Tuning a nanobody against a lipocalin-like protein

The starting design is a nanobody that lays its CDR2 loop across the strands of its target, a lipocalin-like domain-containing protein from Antarcticibacterium, with CDR1 alongside and CDR3 reaching neighbouring loops. All structures and binding outcomes here are computed, not measured.

Target sequence: MVKKLLLIPVMVFLFIHSTNAQDISGSWSWNSTEGNNMFTVELIQASEDNYRGNHCSVYLQGDRIDCNDTRDDFTIVLIRKAENIFQGSIRSGYSYAVGNVQLQYLPNEDTMLFSLKSAPKGEYYMPLEARMQRN

Starting nanobody: QVKLEESGGGLVQAGRSLRLSCAASEHTDIIYVMGWFRQAPGKERESVAVIFWRGNSTSYADSVKGRFTISRDNAKKTLYLQMNSLKPEDTAVYYCAAFDIRSREYESWGQGTQVTVSS

Computed backbone of the complex, before any changes:
């Protein structure tokens, strides 16, 4: 009796330690209020807590386009820091400089708050903050 | 390189509508942005509308916002421009173009299609 009960509850309780992590994989987009700037990110889950991906910006009505220029496989690298908080880096296609970013998933809205916490030191075209919609 | 061909231009009365098409000869994975441009006689070519090829994001020039709609059909490899409430000021040669991320220029252009809006 006790061994059967202990095995069943232990198995169930051990497996309830699953991450309730939201999967931010996919495509996300944002437009500026004036509508002349666009920004997208495409994310792939590389492991449980690691994401990689690519950005693409269209700024100044198509005059500046900052995206992956195929020099590297990814321009974005992220590590989960909390259930809905991801931090890492983004690389500009113009200067090749790297900035620090935070992405916060907002589950009630199914949106993502992009924040450029430290701008690339050089030419770049990406928003300081953007509330992004899932495509 | 992607080959682009515009169609759908013509003569139309002010207030009417016209739909332009741009057929792409092939899809490549590095084409992120396409757009419509126009050039009126004696003026520089200007951006009209741009679209992310793999998303819903679009951007419009102020002069066409609310009247023009850019869209795409990925299965047909075709870019569209729906032009409503046309004005004589919209008279121009319209071009579609694809951005080349490696050169950072719009390298692929169609031949252009004439749109003439009469009063």
């Amino acid at each position: 009796m006790v061994k059967k009960l202990l095995l069943i509850p232990v198995m169930v309780f051990l497996f309830i330690h699953s991450t309730n992590a939201q999967d931010i994989s996919g495509s996300w987009s944002w437009n500026s209020t004036e509508g002349n700037n666009m920004f997208t990110v495409e994310l792939i889950q590389a492991s449980e807590d690691n994401y990689r991906g690519n950005h693409c910006s269209v700024y100044l009505q198509g005059d500046r386009i900052d995206c992956n220029d195929t020099r590297d496989d990814f321009t974005i690298v992220l590590i989960r820091k909390a259930e809905n908080i991801f931090q890492g880096s983004i690389r500009s296609g113009y200067s090749y400089a790297v900035g620090n970013v935070q992405l916060q998933y907002l589950p009630n809205e199914d949106t993502m708050l992009f924040s450029l916490k430290s701008a690339p030191k050089g030419e770049y075209y990406m928003p300081l903050e953007a509330r992004m919609q899932r495509n | 390189q992607v080959k682009l061909e515009e169609s759908g231009g013509g003569l139309v009365q002010a207030g009417r509508s016209l739909r332009l098409s741009c057929a792409a000869s092939e899809h490549t994975d590095i084409i992120y942005v396409m757009g419509w441009f126009r050039q009126a006689p004696g003026k520089e070519r200007e951006s009209v509308a741009v679209i992310f090829w793999r998303g819903n994001s679009t951007s419009y020039a102020d002069s066409v916002k609310g009247r023009f709609t850019i869209s795409r059909d990925n299965a047909k490899k075709t870019l569209y421009l729906q032009m409503n409430s046309l004005k004589p000021e919209d008279t121009a040669v319209y071009y579609c173009a694809a951005f080349d991320i490696r050169s950072r220029e719009y390298e692929s252009w169609g031949q252009g299609t004439q749109v003439t809006v009469s009063s």

Numbering is sequential along each chain, with no antibody scheme. Binder Phe52 covers a largely nonpolar patch that includes target Met38, Thr40, Cys56 and Val58, while binder Arg54 forms a salt bridge with target Glu42. The nanobody's Val33 and Phe99 both rest on target Ile65. Every replacement is in the binder, and each variant is built on and compared with the reference, the best design so far.

The first variant combines R54H, T58W, S59E and R104F. In the reference, Arg54 pairs with target Glu42, Thr58 hydrogen-bonds through its backbone to target Asn31, Ser59 contacts target Gly35, Met38 and Gln61, and Arg104 meets target Gly93 and Tyr94. Predicted affinity decreases sharply. No reliable pose emerges, so the loss of the salt bridge is only one possible cause.

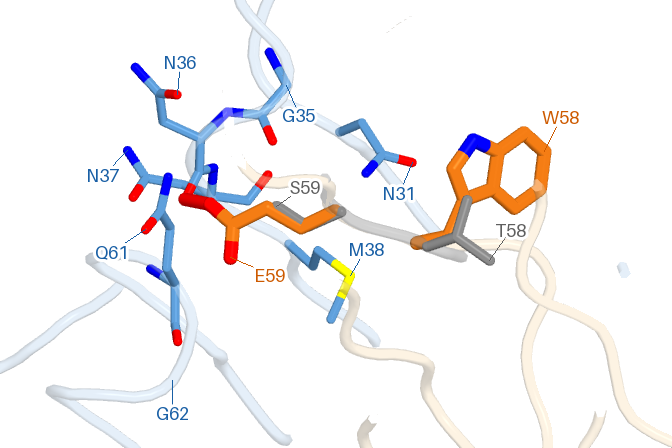
S59E and T58W near target Asn31, Met38 and Gln61, with old side chains gray, new ones orange and target residues blue. Here and below, any dashes link polar atoms that lie close in one sampled model; some don't hold up in repeat predictions, and the text doesn't count them.

T58V and F99S change the binder residues that contact target Asn31 and Ile65, respectively. The modelled interaction gets weaker. The nanobody shifts: its Val58 backbone bonds to target Asn135, Ser99 hardly reaches target Ile65, and Val33 loses its packing. Serine is probably too small to cover the isoleucine as a ring does.

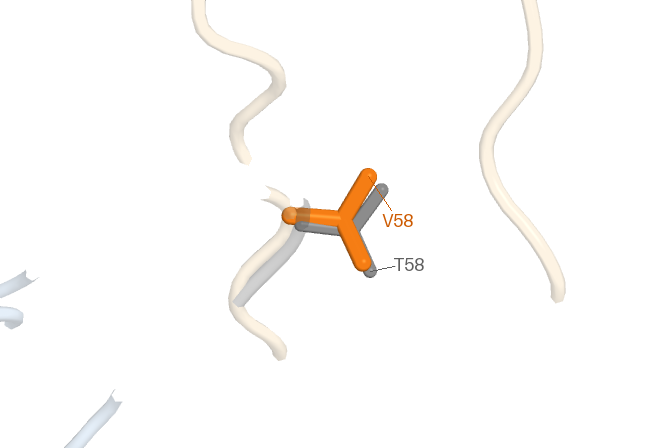
T58V, with the old binder laid onto the new pose.

Next come Y32W, F52Y, S59R and F99I. Tyr32 lies against target Cys56 and Cys67, Phe52 on the strand patch, Ser59 by target Met38, and Phe99 on target Ile65. Predicted affinity is far lower, and the binder cannot be placed with confidence. Enlarging positions 32, 52 and 59 together may overcrowd the interface.

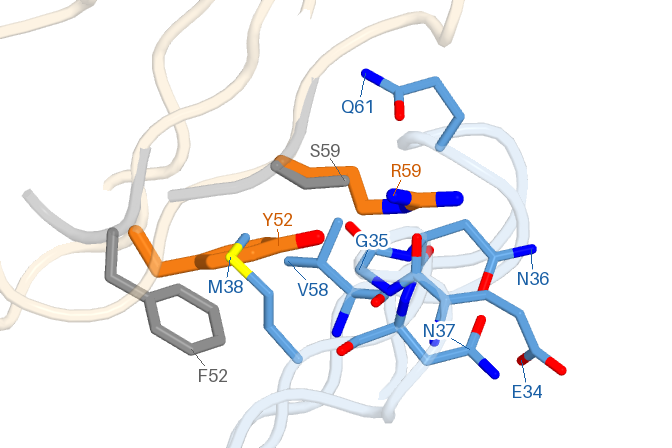
F52Y and S59R laid onto the earlier pose, near target Met38, Val58 and Gln61.

R54K, F99H, R104W and Y106M alter the partners of target Glu42, Ile65, Tyr94 and Gly62, in that order. Here predicted affinity decreases. In a different pose, His99, Trp104 and Met106 still find those partners, but Lys54 makes no lasting contact. Lysine keeps the charge, yet may lack the reach and geometry that let arginine pair with the glutamate.

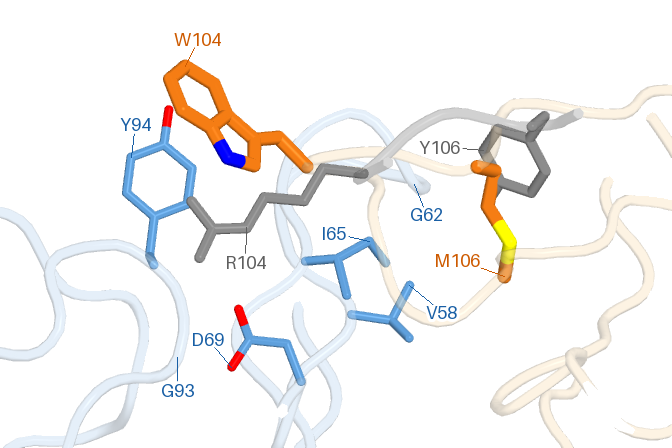
R104W and Y106M among target Val58, Gly62, Ile65 and Tyr94.

T58F and R104V replace the threonine bonded to target Asn31 and the arginine lying along target Tyr94. The modelled interaction becomes much weaker. There is no dependable pose to explain why, although a valine side chain could not reproduce arginine's hydrogen bond to the backbone of target Gly93.

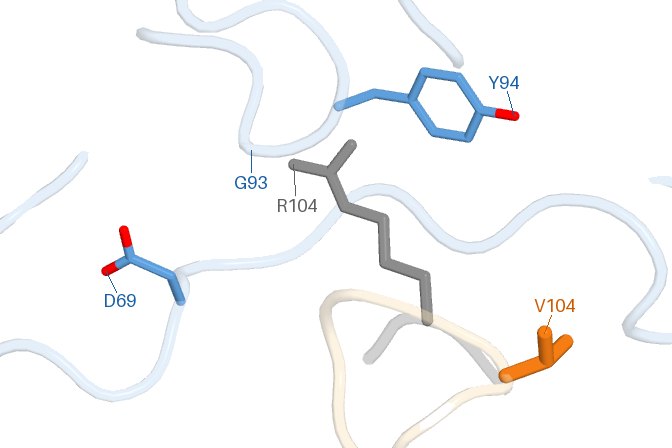
R104V beside target Asp69, Gly93 and Tyr94.

Y32W and S59E exchange the tyrosine on target Cys56 and Cys67 and the serine bonded to target Gly35 and Gln61. Predicted affinity falls steeply, with no trustworthy pose. Both replacements have appeared in earlier heavy losses, so the larger ring, the charge in serine's snug site, or both could be responsible.

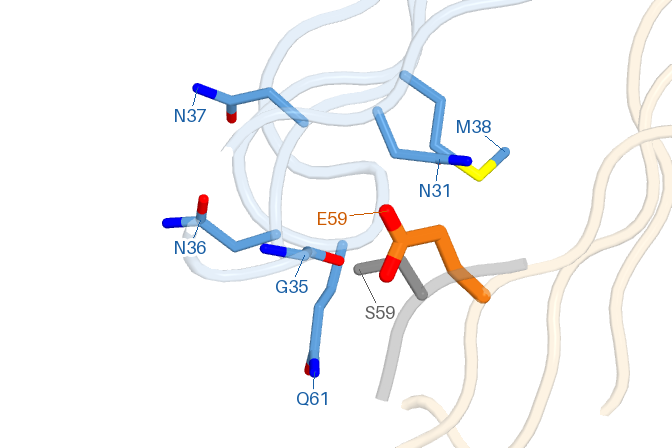
S59E near target Gly35, Met38 and Gln61.

Another variant carries F52V, G55D, S59K and Y106R. Phe52 and Ser59 share target Met38, Gly55 grazes target Asn135, and Tyr106 bonds to the backbone of target Gly62. The result is far lower predicted affinity and an uncertain placement. Shrinking the central nonpolar residue while introducing charges may be costly, since charged groups resist giving up their water.

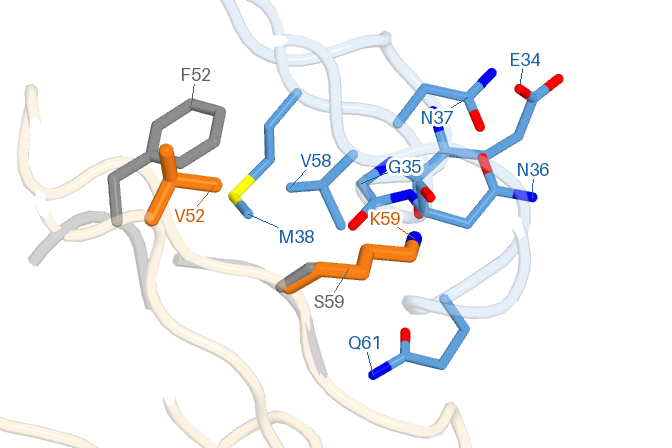
S59K and F52V laid onto the earlier pose, near target Gly35, Met38 and Val58.

Still on the starting design, F52I and G55A replace the ring on the strand patch and the glycine near target Asn135. Predicted affinity increases greatly, and this variant becomes the reference. Ile52 keeps contact with target Met38, Thr40, Cys56 and Val58, Ala55 rests on target Thr40, and binder Val50 gains target Met38. Compact aliphatic groups seem to fit these strands more closely, though the credit cannot be divided between the replacements.

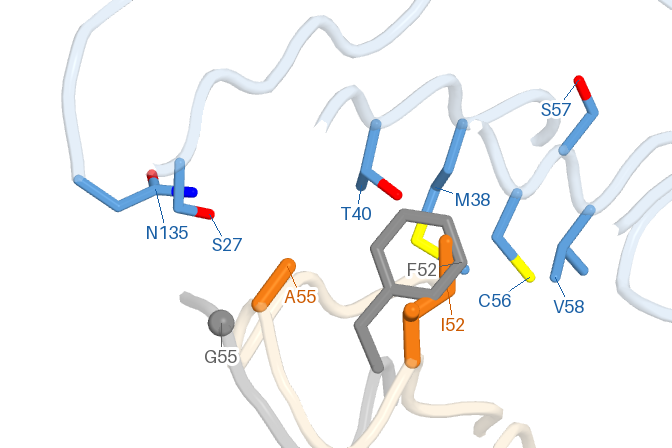
F52I and G55A with target Met38, Thr40, Cys56 and Val58.

F99Y, I101V, R104K and Y106W all lie in CDR3. Beforehand, Phe99 touches target Ile65, Ile101 target Cys67 and Asp69, Arg104 target Gly93 and Tyr94, and Tyr106 target Gly62 and Ile65. The modelled interaction gets stronger, and all four are carried forward. Tyr99 and Trp106 preserve the old contacts, while Val101 retains target Asp69. Lys104 adds a salt bridge to that aspartate and a hydrogen bond to target Tyr96, a plausible contribution to the shared gain.

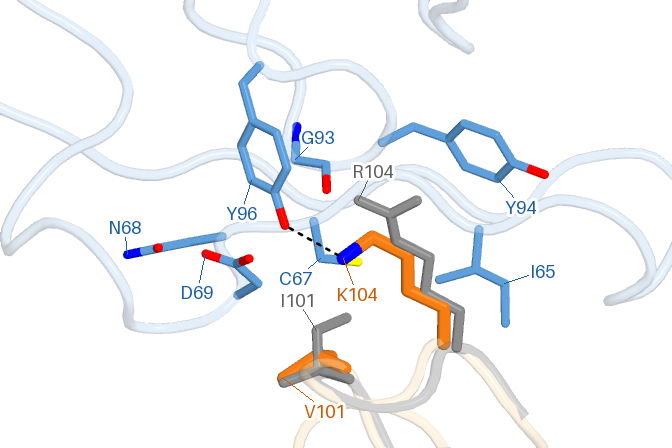
R104K and I101V near target Asp69, Tyr94 and Tyr96.

T58V, S59G, Y99R and R102T follow. Thr58 bonds to target Asn31, Ser59 to target Gly35 and Gln61, and Arg102 to target Thr70, while Tyr99 covers target Ile65. Predicted affinity is much lower. Binder Val58 keeps the backbone bond and Arg99 still reaches target Ile65, but Trp106 loses that packing, and Gly59 and Thr102 scarcely meet the target. Thinner contact across both loops is the likely cost.

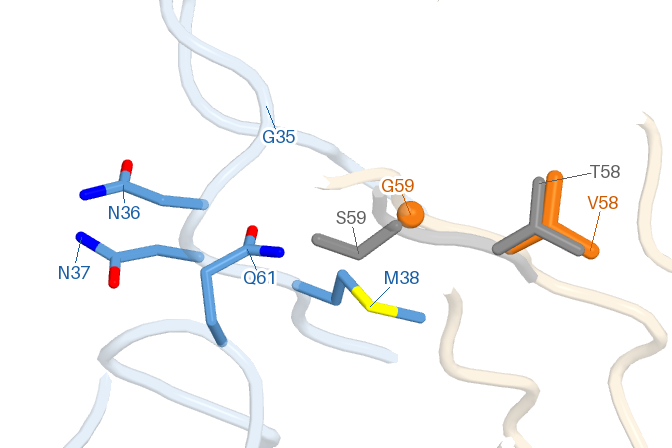
S59G and T58V beside target Gly35, Met38 and Gln61.

With Y32F, T58V, R102K and K104V, the outgoing residues are Tyr32 and Arg102 on target Thr70, Thr58 on target Asn31, and the lysine paired with target Asp69. The modelled interaction weakens. Phe32 settles against target Cys67 to Asp69, but Lys102 only skims the surface, and Val104 keeps just its packing on target Tyr94. The missing polar links probably outweigh the new packing.

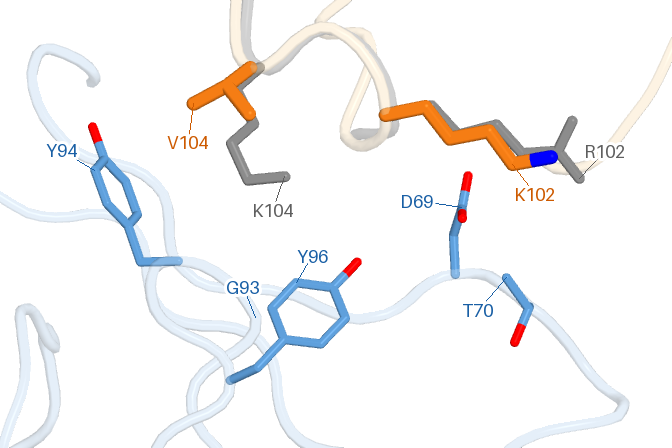
K104V and R102K with target Asp69, Thr70 and Tyr94.

A55R and W106Y replace the alanine on target Thr40 and the tryptophan on target Gly62 and Ile65. A large decrease in predicted affinity follows, even though Arg55 forms a salt bridge with target Glu42. Tyr106 no longer covers target Ile65, and Lys104 loses its bond to target Gly93. An extra surface ion pair may be poor compensation for these losses.

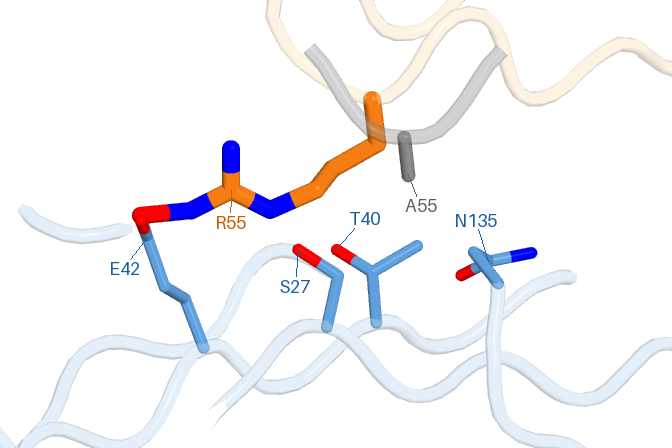
A55R near target Ser27, Thr40 and Glu42.

In V50I and S57V, the old valine touches target Met38 and Val58, and the serine brushes target Ser29, Met38 and Thr40. Predicted affinity is essentially unchanged, so the reference stays. Ile50 extends to target Gln61 and Val57 packs where serine only brushed, but binder Ser59 and Tyr60 lose hydrogen bonds to target Gly35 and Gln61, respectively. Gains and losses appear to cancel.

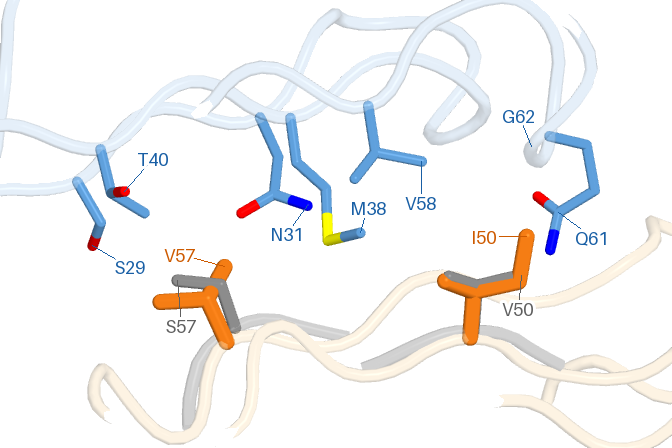
V50I and S57V among target Ser29, Met38, Thr40 and Gln61.

Y32L, I52Y, A55S and S59F affect the contacts with target Thr70, the strand patch, Thr40 and Gln61, respectively. The modelled interaction gets far weaker. The pose slides, placing Tyr52 by target Cys67 and Asn68 and separating binder Arg54 from target Glu42. Phe59 finds packing of its own, but the rings at 52 and 59 probably push CDR2 out of its seat.

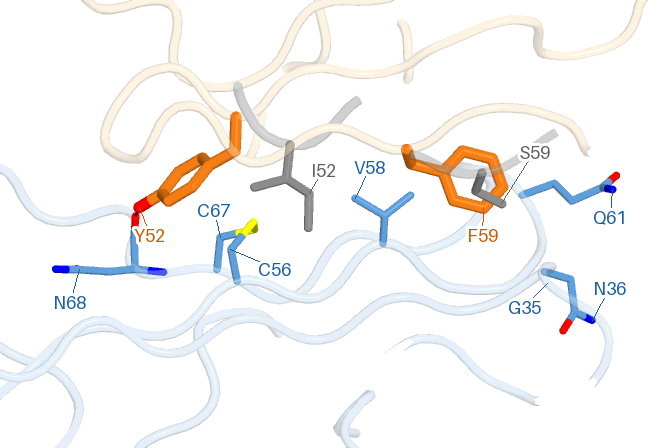
S59F and I52Y with target Cys56, Val58, Gln61 and Cys67.

The next combination is Y32G, S57E, T58A and S59V. Tyr32 touches target Thr70, binder Ser57 lies loosely over the strands, Thr58 bonds to target Asn31, and Ser59 contacts target Gly35, Met38 and Gln61. Predicted affinity is higher, and all four enter the reference. Glu57 lies against target Ser29 and Thr40, Val59 packs against target Met38 and Gln61, and Gly32 and Ala58 make little or no contact. Binder Arg102 gains a salt bridge with target Asp69. Snugger CDR2 packing and this ion pair may together outweigh the hydrogen bonds lost.

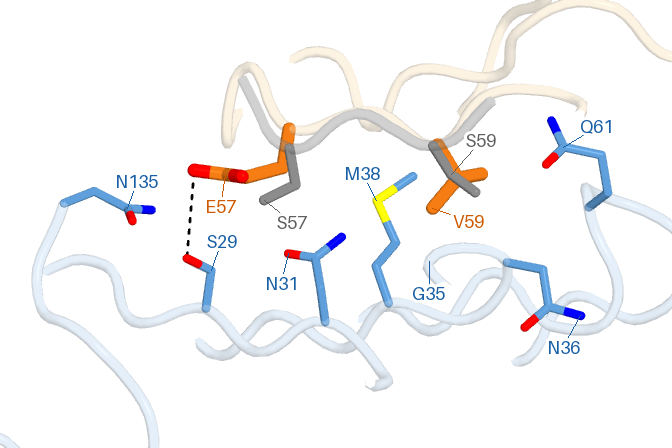
S59V and S57E near target Ser29, Met38 and Gln61.

V33L, I51V, V101P and K104L come next. Val33 sits on target Val58 and Ile65, Ile51 grazes target Met38, Val101 touches target Asp69, and Lys104 bonds to the backbone of target Tyr94. Predicted affinity drops greatly. The first three positions keep their partners, but Leu104 hardly engages and binder Val59 loses target Gln61. Removing lysine's hydrogen bond may matter, as may proline's constraint on the loop.

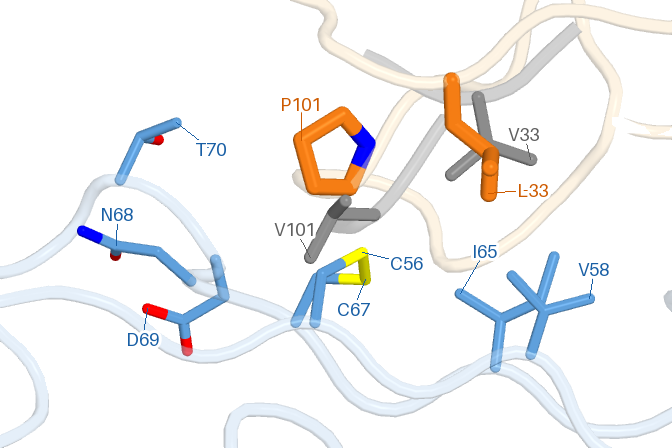
V33L and V101P beside target Val58, Ile65 and Asp69.

A55K, V59S, D100S and R102P replace Ala55 on target Thr40, Val59 on target Met38 and Gln61, Asp100 paired with target Arg71, and Arg102 paired with target Asp69 and Asp72. The modelled interaction is much weaker. Lys55 gains a salt bridge to target Glu42 and Ser59 bonds to target Gln61, but Ser100 and Pro102 all but leave the surface. Losing the ion pairs with this charged loop is a likely cause, though it is not isolated.

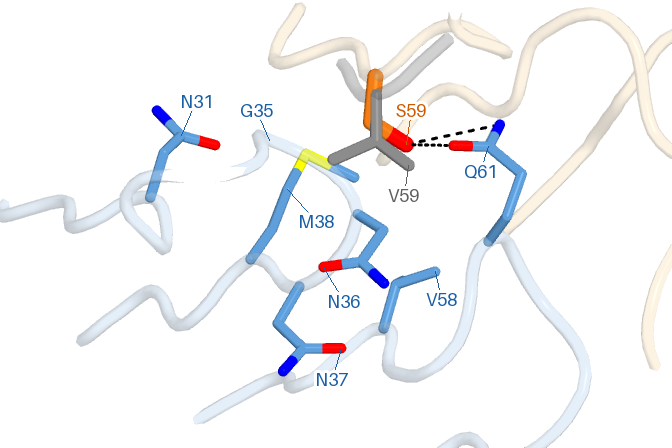
V59S with target Gly35, Met38 and Gln61.

The best design overall carries Y32G, F52I, G55A, S57E, T58A, S59V, F99Y, I101V, R104K and Y106W. Its interface is confidently modelled, and its predicted affinity is far higher than that of the start.

Final nanobody: QVKLEESGGGLVQAGRSLRLSCAASEHTDIIGVMGWFRQAPGKERESVAVIIWRANEAVYADSVKGRFTISRDNAKKTLYLQMNSLKPEDTAVYYCAAYDVRSKEWESWGQGTQVTVSS

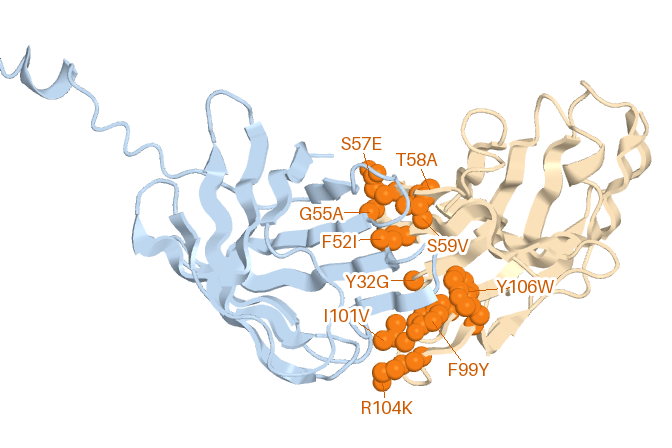
The final complex, with the target pale blue, the binder pale orange and side chains that differ from the start as orange spheres.

Against this target, the predictions favor compact nonpolar side chains over the strands: binder Ile52 on target Met38, Thr40, Cys56 and Val58, flanked by binder Val33, Val50, Ala55 and Val59. At the edge of that patch they favor Arg54 paired with target Glu42 and accommodate Glu57. In CDR3 they prefer aromatic residues at 99 and 106 around target Ile65, lysine at 104 along target Tyr94, and Asp100 and Arg102 to complement target Arg71, Asp69 and Asp72.

The choices to avoid, on the same predictions, are tyrosine at binder position 52, charge at 55, large rings at 58, charged or bulky residues at 59, and nonpolar residues at 104. Because the replacements always come in groups, these are recurring patterns rather than separately established effects. Across them, a new contact seldom improves predicted affinity when it comes at the expense of the CDR2 fit or the CDR3 ion pairs.